Researcher: How does the starting nanobody sit on its target, a bacterial 2Fe-2S ferredoxin-type domain-containing protein?

Target: MAVHKVTFLPMNITVEVDDEKYPLADHGLAGSLLDIALANDIHLEHNCGGNCACTTCHVVVKEGEDNLSEMQPDEEDRLDTAEGLTIHSRLGCQAVVRGDVVVEIPK

Starting nanobody: QLQLVESGGGLVQAGGSMRLSCAASGSRTRRSKGWHRQAPGKQRELVAAIVGEETYYDDSVKGRFTISRDNTKNTVYLQMNSLKVEDTAVYYCARVRLRDLSLADYWGQGTQVTVSS

The two are predicted to dock like this:
Amino acid sequence: MAVHKVTFLPMNITVEVDDEKYPLADHGLAGSLLDIALANDIHLEHNCGGNCACTTCHVVVKEGEDNLSEMQPDEEDRLDTAEGLTIHSRLGCQAVVRGDVVVEIPK
Amino acid sequence: QLQLVESGGGLVQAGGSMRLSCAASGSRTRRSKGWHRQAPGKQRELVAAIVGEETYYDDSVKGRFTISRDNTKNTVYLQMNSLKVEDTAVYYCARVRLRDLSLADYWGQGTQVTVSS
Repeated sequence: MAVHKVTFLPMNITVEVDDEKYPLADHGLAGSLLDIALANDIHLEHNCGGNCACTTCHVVVKEGEDNLSEMQPDEEDRLDTAEGLTIHSRLGCQAVVRGDVVVEIPK
Repeated sequence: QLQLVESGGGLVQAGGSMRLSCAASGSRTRRSKGWHRQAPGKQRELVAAIVGEETYYDDSVKGRFTISRDNTKNTVYLQMNSLKVEDTAVYYCARVRLRDLSLADYWGQGTQVTVSS
């Protein structure tokens, strides 16, 4: 049983995430940043429905990058088309939280 | 279907400057790119990469080389200043992988850079 702190910027909202509370999501992988954001009424765009088919769920990791699931080839290929791409970017629908993390939602 | 074509290489004296260009054509030309080099008898190594507006440089070239991009021309540049004889190599443009910038899935044919003393 693990509880992690997930912080969303710029709104500076921190959510405590229990791995047992995010089993299956309607949008994005279970326990992903998107799944967590939607469950906590944090706005994160997901025009494709969280299916790794767009880049609107793009976030930039500020802290805890090693605490996110490893980027898979499909995420990598999609992400590389995002506006505002950085070396620390992830797709929120694909990045599953494994520990404390701070991310910023680009404008 | 992506094609990468390097240009701008040649002979230059040590201490000099040179700019390499990598023109991309075909599909997905705006994907993240980088420059690798291969000196005689050595393995190909990543020199610089550009991801969005962020850049990465190998320690051996930091402060001397600058990677940049002009998306209106689908072209990536490598400005090389204060060149040293050890910079002599074939320079390759590549489409880099975000999960490991030292990996690439498309390569140009390369352009020779020779730095003379």

Modeller: Every structure and every effect on binding here is a computer prediction, not a measurement. The binder covers an acidic helix and the loop beside it. In CDR1, Arg31 forms salt bridges with target Asp77 and Asp80, and Ser32 hydrogen-bonds to that same Asp80. In CDR2, Val51 and Glu54 meet the target loop running from Leu85 to Ile87. In CDR3, Arg97 and Arg99 pair with target Glu76, while Leu98 lies against both helix and loop. Numbering is sequential along each chain.

Researcher: With that design as the baseline, what does binder Val96 to Tyr do? This CDR3 valine only grazes target Asp80.

Modeller: Predicted affinity decreases, and no reliable binding pose emerges. The valine's slight contact doesn't explain this, though a bulky ring might disturb the shape of CDR3.

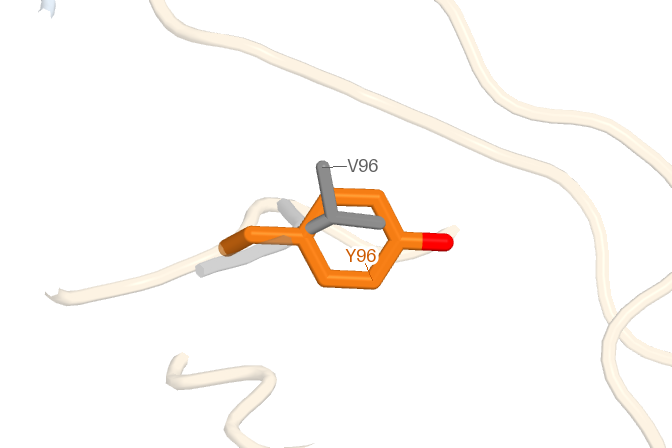
Val96 to Tyr laid onto the baseline pose, with the old side chain gray and the new orange; target residues, otherwise blue, are too distant to appear. The close-ups each come from a single predicted structure, whose polar contacts are dashed; only those that persist from model to model count as bonds in the text.

Researcher: Binder Arg97 rests against target Glu76 and forms salt bridges with it and Asp77. What about Arg97 to Trp?

Modeller: Predicted affinity is about the same, so arginine stays. The tryptophan lies against target Pro73 and Glu76. Binder Arg31 loses its salt bridges, while binder Arg30 pairs with target Glu76 and Asp77, which may help compensate.

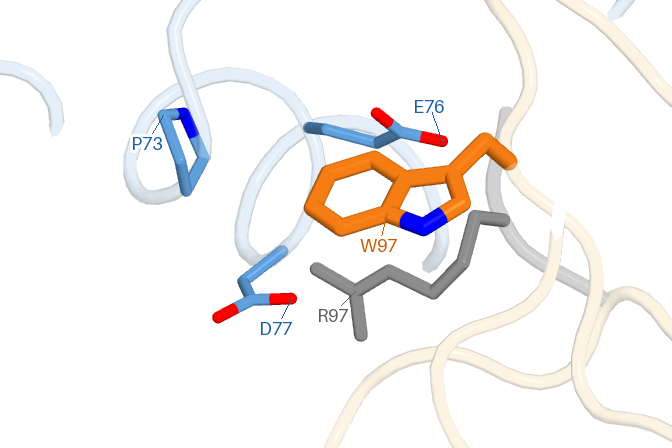
Arg97 to Trp, with target Pro73, Glu76 and Asp77.

Researcher: Binder Ser32 hydrogen-bonds to target Asp80 through both backbone and side chain. How does Ser32 to Pro fare?

Modeller: It is expected to reduce affinity, and the binder's placement becomes uncertain. Proline has neither a backbone NH nor a hydroxyl to donate to the aspartate, which probably contributes.

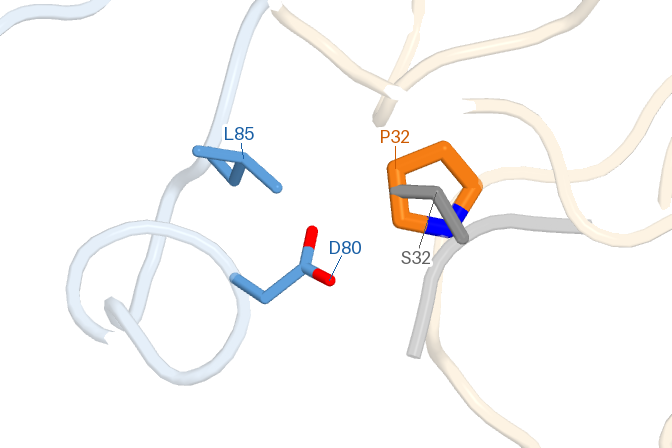
Ser32 to Pro, with target Asp80 and Leu85.

Researcher: In CDR2, Glu54 touches target Thr86 and hydrogen-bonds to the backbone of target Ile87. What follows from Glu54 to Ser?

Modeller: Predicted affinity decreases, with no dependable pose. Serine may be too short to reach that loop.

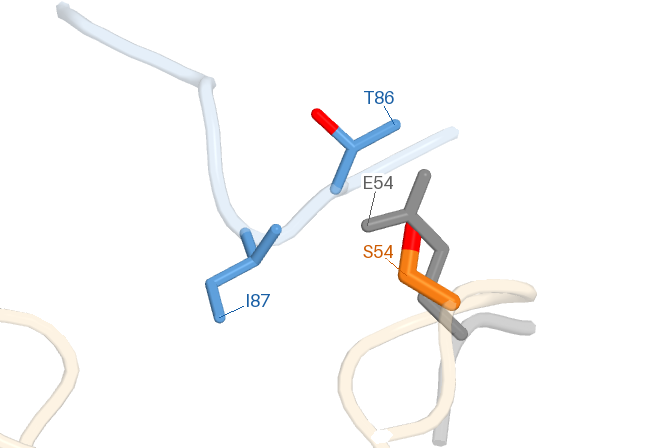
Glu54 to Ser, with target Thr86 and Ile87.

Researcher: Back at the serine that bonds to target Asp80, what about Ser32 to Gly?

Modeller: This mutation is expected to reduce affinity, and the pose is unresolved. Glycine keeps the backbone NH, so the missing hydroxyl or added flexibility may be responsible.

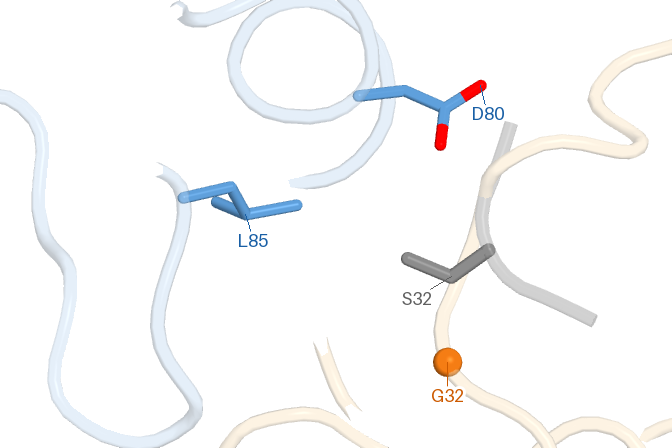
Ser32 to Gly, with target Asp80 and Leu85.

Researcher: And binder Arg97 to Tyr, replacing the partner of target Glu76 and Asp77?

Modeller: Predicted affinity falls, and the binder can't be placed with confidence. Lost charge is unlikely to be the whole reason, since tryptophan is tolerated. Perhaps the smaller ring compensates less well.

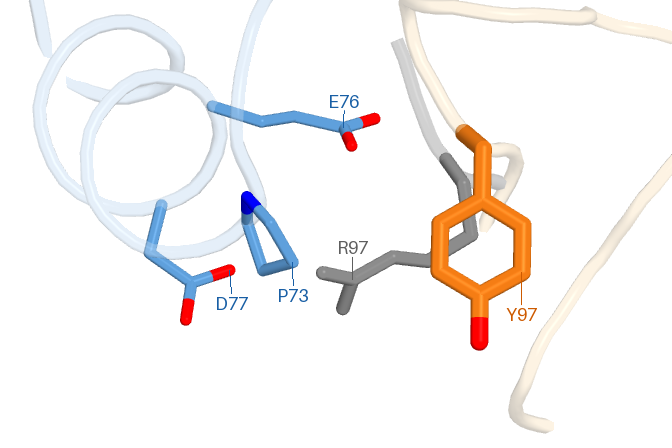
Arg97 to Tyr, with target Pro73, Glu76 and Asp77.

Researcher: Binder Leu98 nestles among target Glu76, Leu79, Asp80 and Leu85, its backbone bonded to that glutamate. What does Leu98 to Arg do?

Modeller: Predicted affinity decreases, leaving no trustworthy pose. Despite the nearby acids, the target's leucines probably make this spot better suited to a nonpolar side chain.

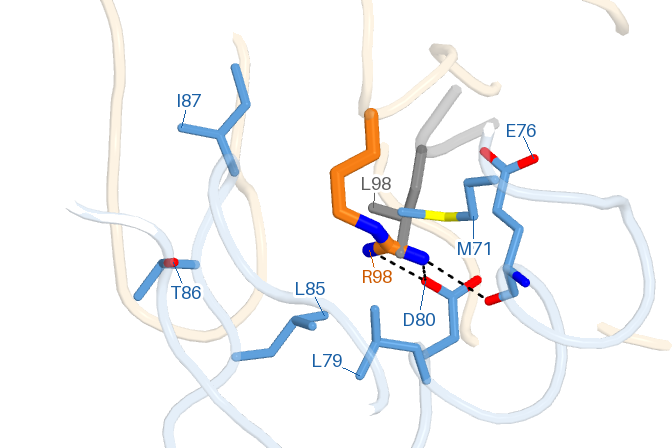
Leu98 to Arg, with target residues including Glu76, Leu79, Asp80 and Leu85.

Researcher: What about Leu98 to Lys, amid the same target acids and leucines?

Modeller: That is also expected to reduce affinity, again without a clear pose. Lysine is slimmer than arginine, but would likewise bring a charge against hydrophobic surface.

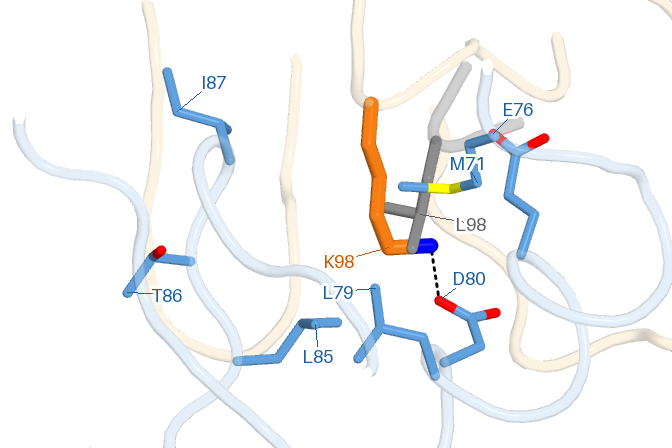
Leu98 to Lys, with target residues including Glu76, Leu79, Asp80 and Leu85.

Researcher: Binder Ser32 donates hydrogen bonds to target Asp80. What happens with Ser32 to Asp?

Modeller: Predicted affinity is roughly unchanged, so serine stays. Those bonds give way to neighbouring negative charges, and the pose shifts. Binder Arg31 and Arg97 lose their salt bridges to target Asp77, and binder Glu54 loses its hydrogen bond. New salt bridges, from binder Arg28 to target Asp77 and binder Arg30 to target Glu76, may offset the cost.

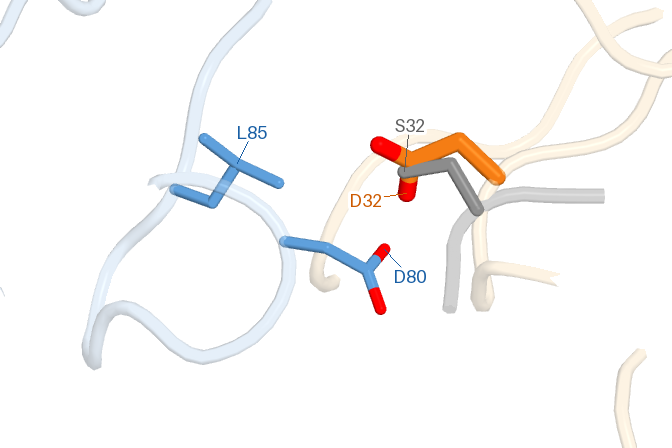
Ser32 to Asp, with target Asp80 and Leu85.

Researcher: Binder Val51 sits against target Leu85, Thr86 and Ile87. How does Val51 to Tyr compare?

Modeller: Predicted affinity decreases, and no convincing pose remains. A compact hydrophobic side chain seems to fit against this loop, where tyrosine may crowd it.

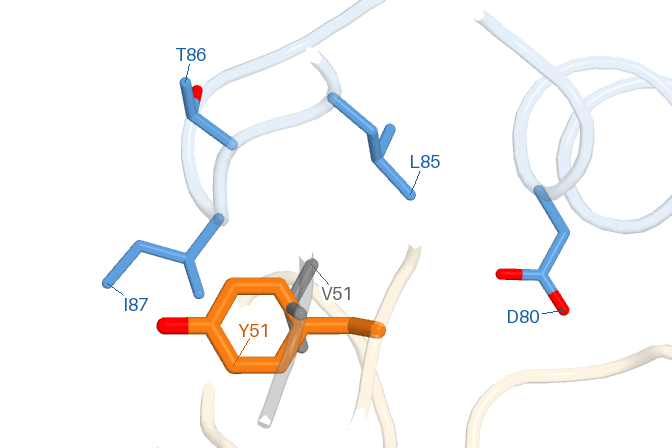
Val51 to Tyr, with target Asp80, Leu85, Thr86 and Ile87.

Researcher: And binder Ser32 to Asn, again changing the hydrogen-bond partner of target Asp80?

Modeller: It is expected to reduce affinity, and the pose is uncertain. Asparagine can donate hydrogen bonds, but perhaps not with serine's geometry, and there is no evidence of the compensating shift seen with aspartate.

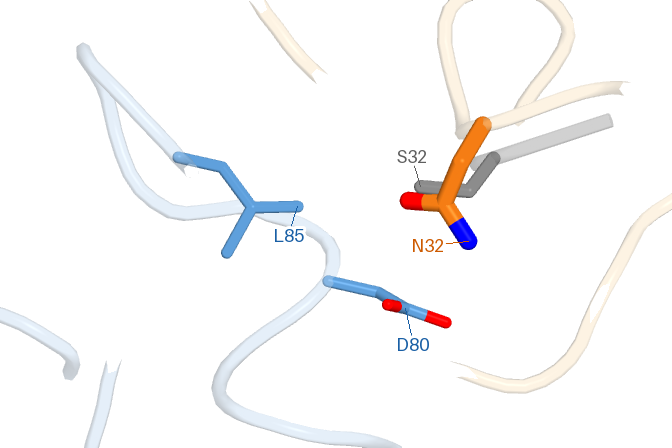
Ser32 to Asn, with target Asp80 and Leu85.

Researcher: Arg30, in the baseline's CDR1, has no consistent contact with the target. What does Arg30 to Tyr do?

Modeller: Predicted affinity increases greatly, and this becomes the baseline. The tyrosine hydrogen-bonds to target Asp77 and lies across it and Asp80. As the pose shifts, binder Arg31 trades its salt bridges and packing for a backbone-to-backbone hydrogen bond with target Asp80. Binder Arg28 now touches target Thr81 and comes near the positive charge of target Arg78. The ring probably gives CDR1 a closer fit against the helix.

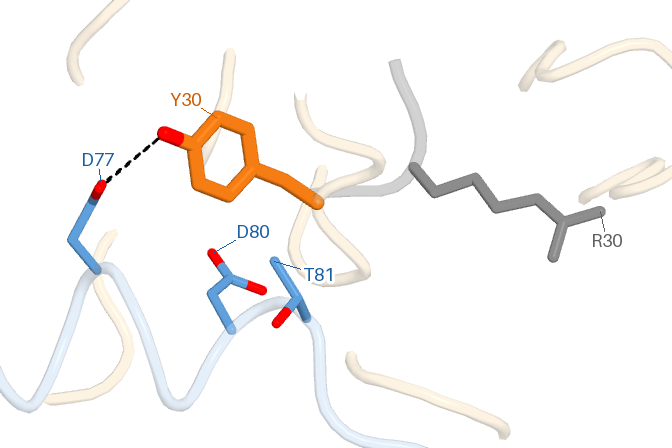
Arg30 to Tyr, with target Asp77, Asp80 and Thr81.

Researcher: In this baseline, binder Glu54 simply rests on target Thr86. What about Glu54 to Leu?

Modeller: Expected affinity holds about level, and glutamate stays. Leucine makes the same contact. Together with the serine result, this suggests reach matters more than charge, although those rounds have different baselines.

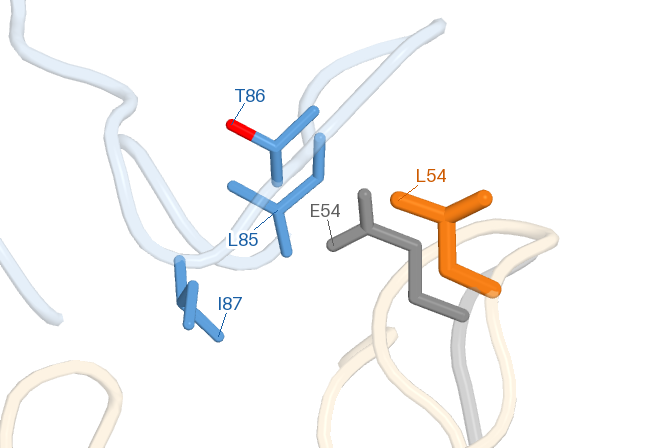
Glu54 to Leu, with target Leu85, Thr86 and Ile87.

Researcher: Binder Arg28 forms a salt bridge with target Asp77, touches target Thr81 and sits near target Arg78. How does Arg28 to Pro fare?

Modeller: It is expected to enhance affinity, and joins Tyr30 in the baseline. Proline only brushes target Thr81, but other contacts return: binder Glu54 bonds to the backbone of target Ile87, binder Arg97 lies against target Glu76, and the backbone of binder Arg99 bonds to that glutamate. Relief of charge repulsion or a stiffer CDR1 may outweigh the lost salt bridge.

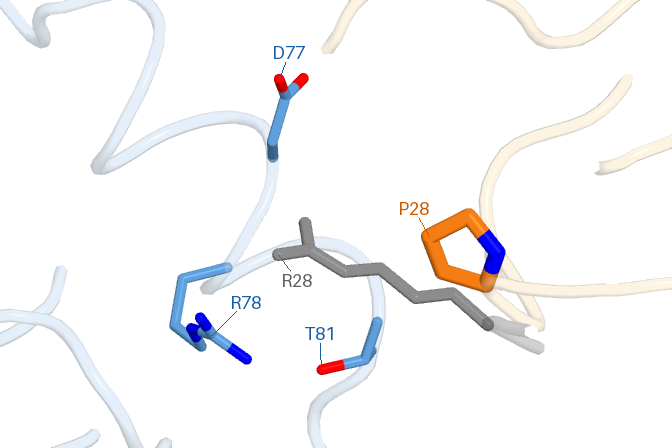
Arg28 to Pro, with target Asp77, Arg78 and Thr81.

Researcher: Binder Ser32 still holds target Asp80 by backbone and side chain. What does Ser32 to His do?

Modeller: Predicted affinity decreases sharply, with no credible pose. The ring is probably too bulky for serine's close approach to the aspartate.

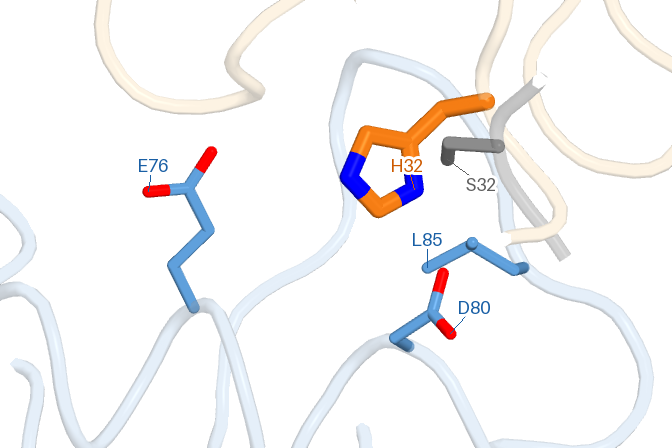
Ser32 to His, with target Glu76, Asp80 and Leu85.

Researcher: Thr29 in CDR1 only skims target Asp80 and Thr81. What about Thr29 to Gly?

Modeller: There is little change in predicted affinity, so threonine stays. Glycine skims the same residues, though binder Tyr30 loses its contact with target Thr81. The threonine side chain seems to contribute little.

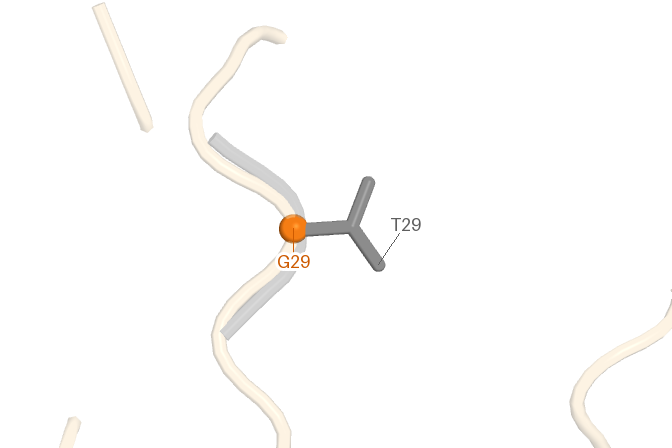
Thr29 to Gly, with no target residue near enough to be drawn.

Researcher: Binder Leu98 still lies among target Glu76, Leu79, Asp80 and Leu85. What happens with Leu98 to Asn?

Modeller: That is expected to reduce affinity greatly. Asparagine makes only glancing contact with those residues and target Ile87, and the backbone bond to target Glu76 disappears. As with arginine and lysine, a polar group seems a poor substitute for hydrophobic packing.

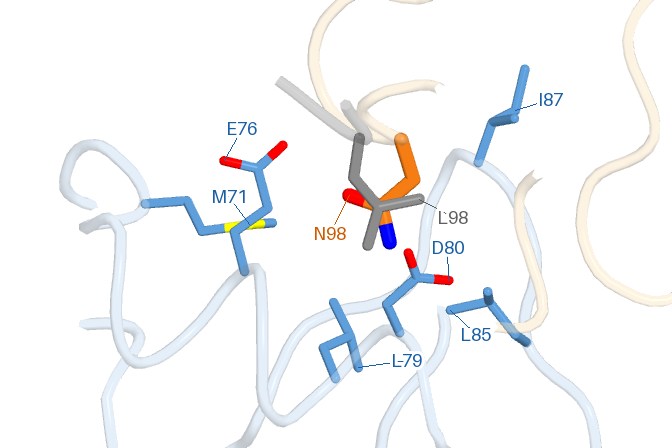
Leu98 to Asn, with target residues including Glu76, Leu79, Asp80, Leu85 and Ile87.

Researcher: The backbone of binder Arg31 hydrogen-bonds to target Asp80, and the residue also touches target Thr81 and bonds to the backbone of target Ala82. What does Arg31 to Tyr do?

Modeller: Predicted affinity is much the same, so arginine stays. Tyrosine keeps the backbone bonds to target Asp80 and lies along target Thr81, Ala82, Glu83 and Leu85. That wider contact may balance the lost hydrogen bond to the alanine.

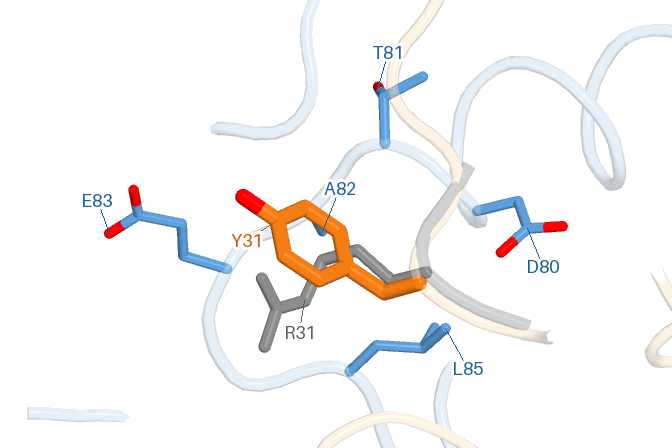
Arg31 to Tyr, with target Asp80, Thr81, Ala82, Glu83 and Leu85.

Researcher: Binder Tyr30 now covers target Asp77, Asp80 and Thr81. How does Tyr30 to Ser compare?

Modeller: Predicted affinity decreases steeply. Serine hydrogen-bonds to target Asp80, and binder Arg31 gains a bond to the backbone of target Thr81, but the ring's packing is gone. Binder Val51 also loses contact with target Ile87, and binder Arg95 loses its salt bridge to target Asp80. The new hydrogen bonds apparently can't replace the ring's broad surface.

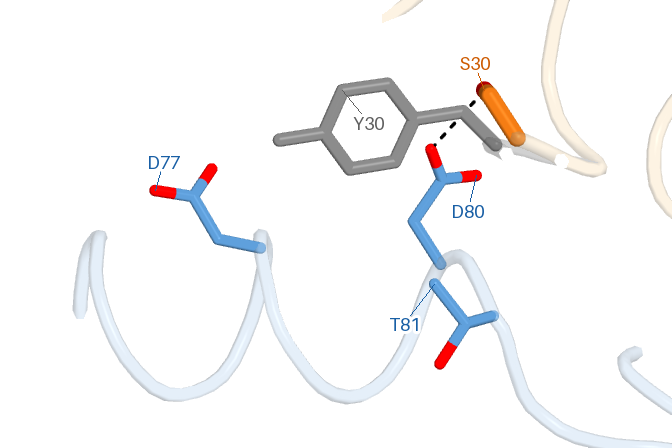
Tyr30 to Ser, with target Asp77, Asp80 and Thr81.

Researcher: Which variant ranks highest overall?

Modeller: The one carrying Arg30 to Tyr and Arg28 to Pro. Its predicted affinity is far above the starting design's, with moderate confidence in the modelled interface.

Final nanobody: QLQLVESGGGLVQAGGSMRLSCAASGSPTYRSKGWHRQAPGKQRELVAAIVGEETYYDDSVKGRFTISRDNTKNTVYLQMNSLKVEDTAVYYCARVRLRDLSLADYWGQGTQVTVSS

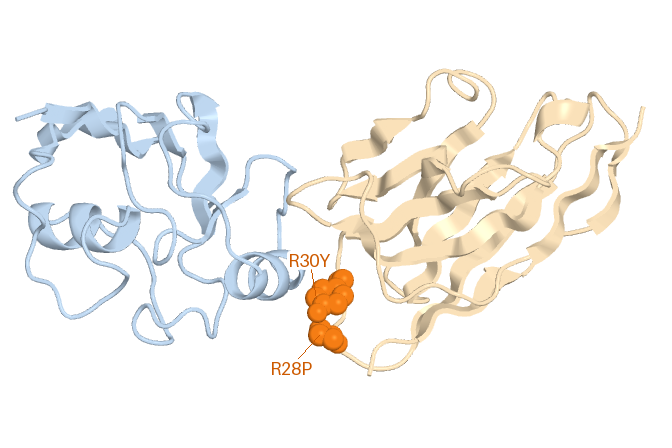
The final complex, with the target pale blue, the binder pale orange, and the side chains of binder Pro28 and Tyr30 as orange spheres.

Researcher: What does this target want from a binder?

Modeller: The predictions favor close packing on its acidic helix and the adjoining loop. On the binder, that means a broad ring like tyrosine at position 30, a hydrophobic side chain like leucine at 98, and a small hydrogen-bond donor, serine, at 32 facing target Asp80. Against the loop, they favor compact valine at 51 and enough length at 54 to reach target Thr86.

Binder Arg95, Arg97 and Arg99 complement the helix's acids, but positive charge doesn't suit every spot: at 28, near target Arg78, proline ranks above arginine. There is some latitude, with glycine tolerated at 29, tyrosine at 31 and tryptophan at 97. The predictions argue against polar or charged side chains at 98, shrinking 30 or 54 to serine, and tyrosine at 51, 96 or 97. They also discourage replacing Ser32, where of the mutations tried only aspartate breaks even, and with a shifted pose.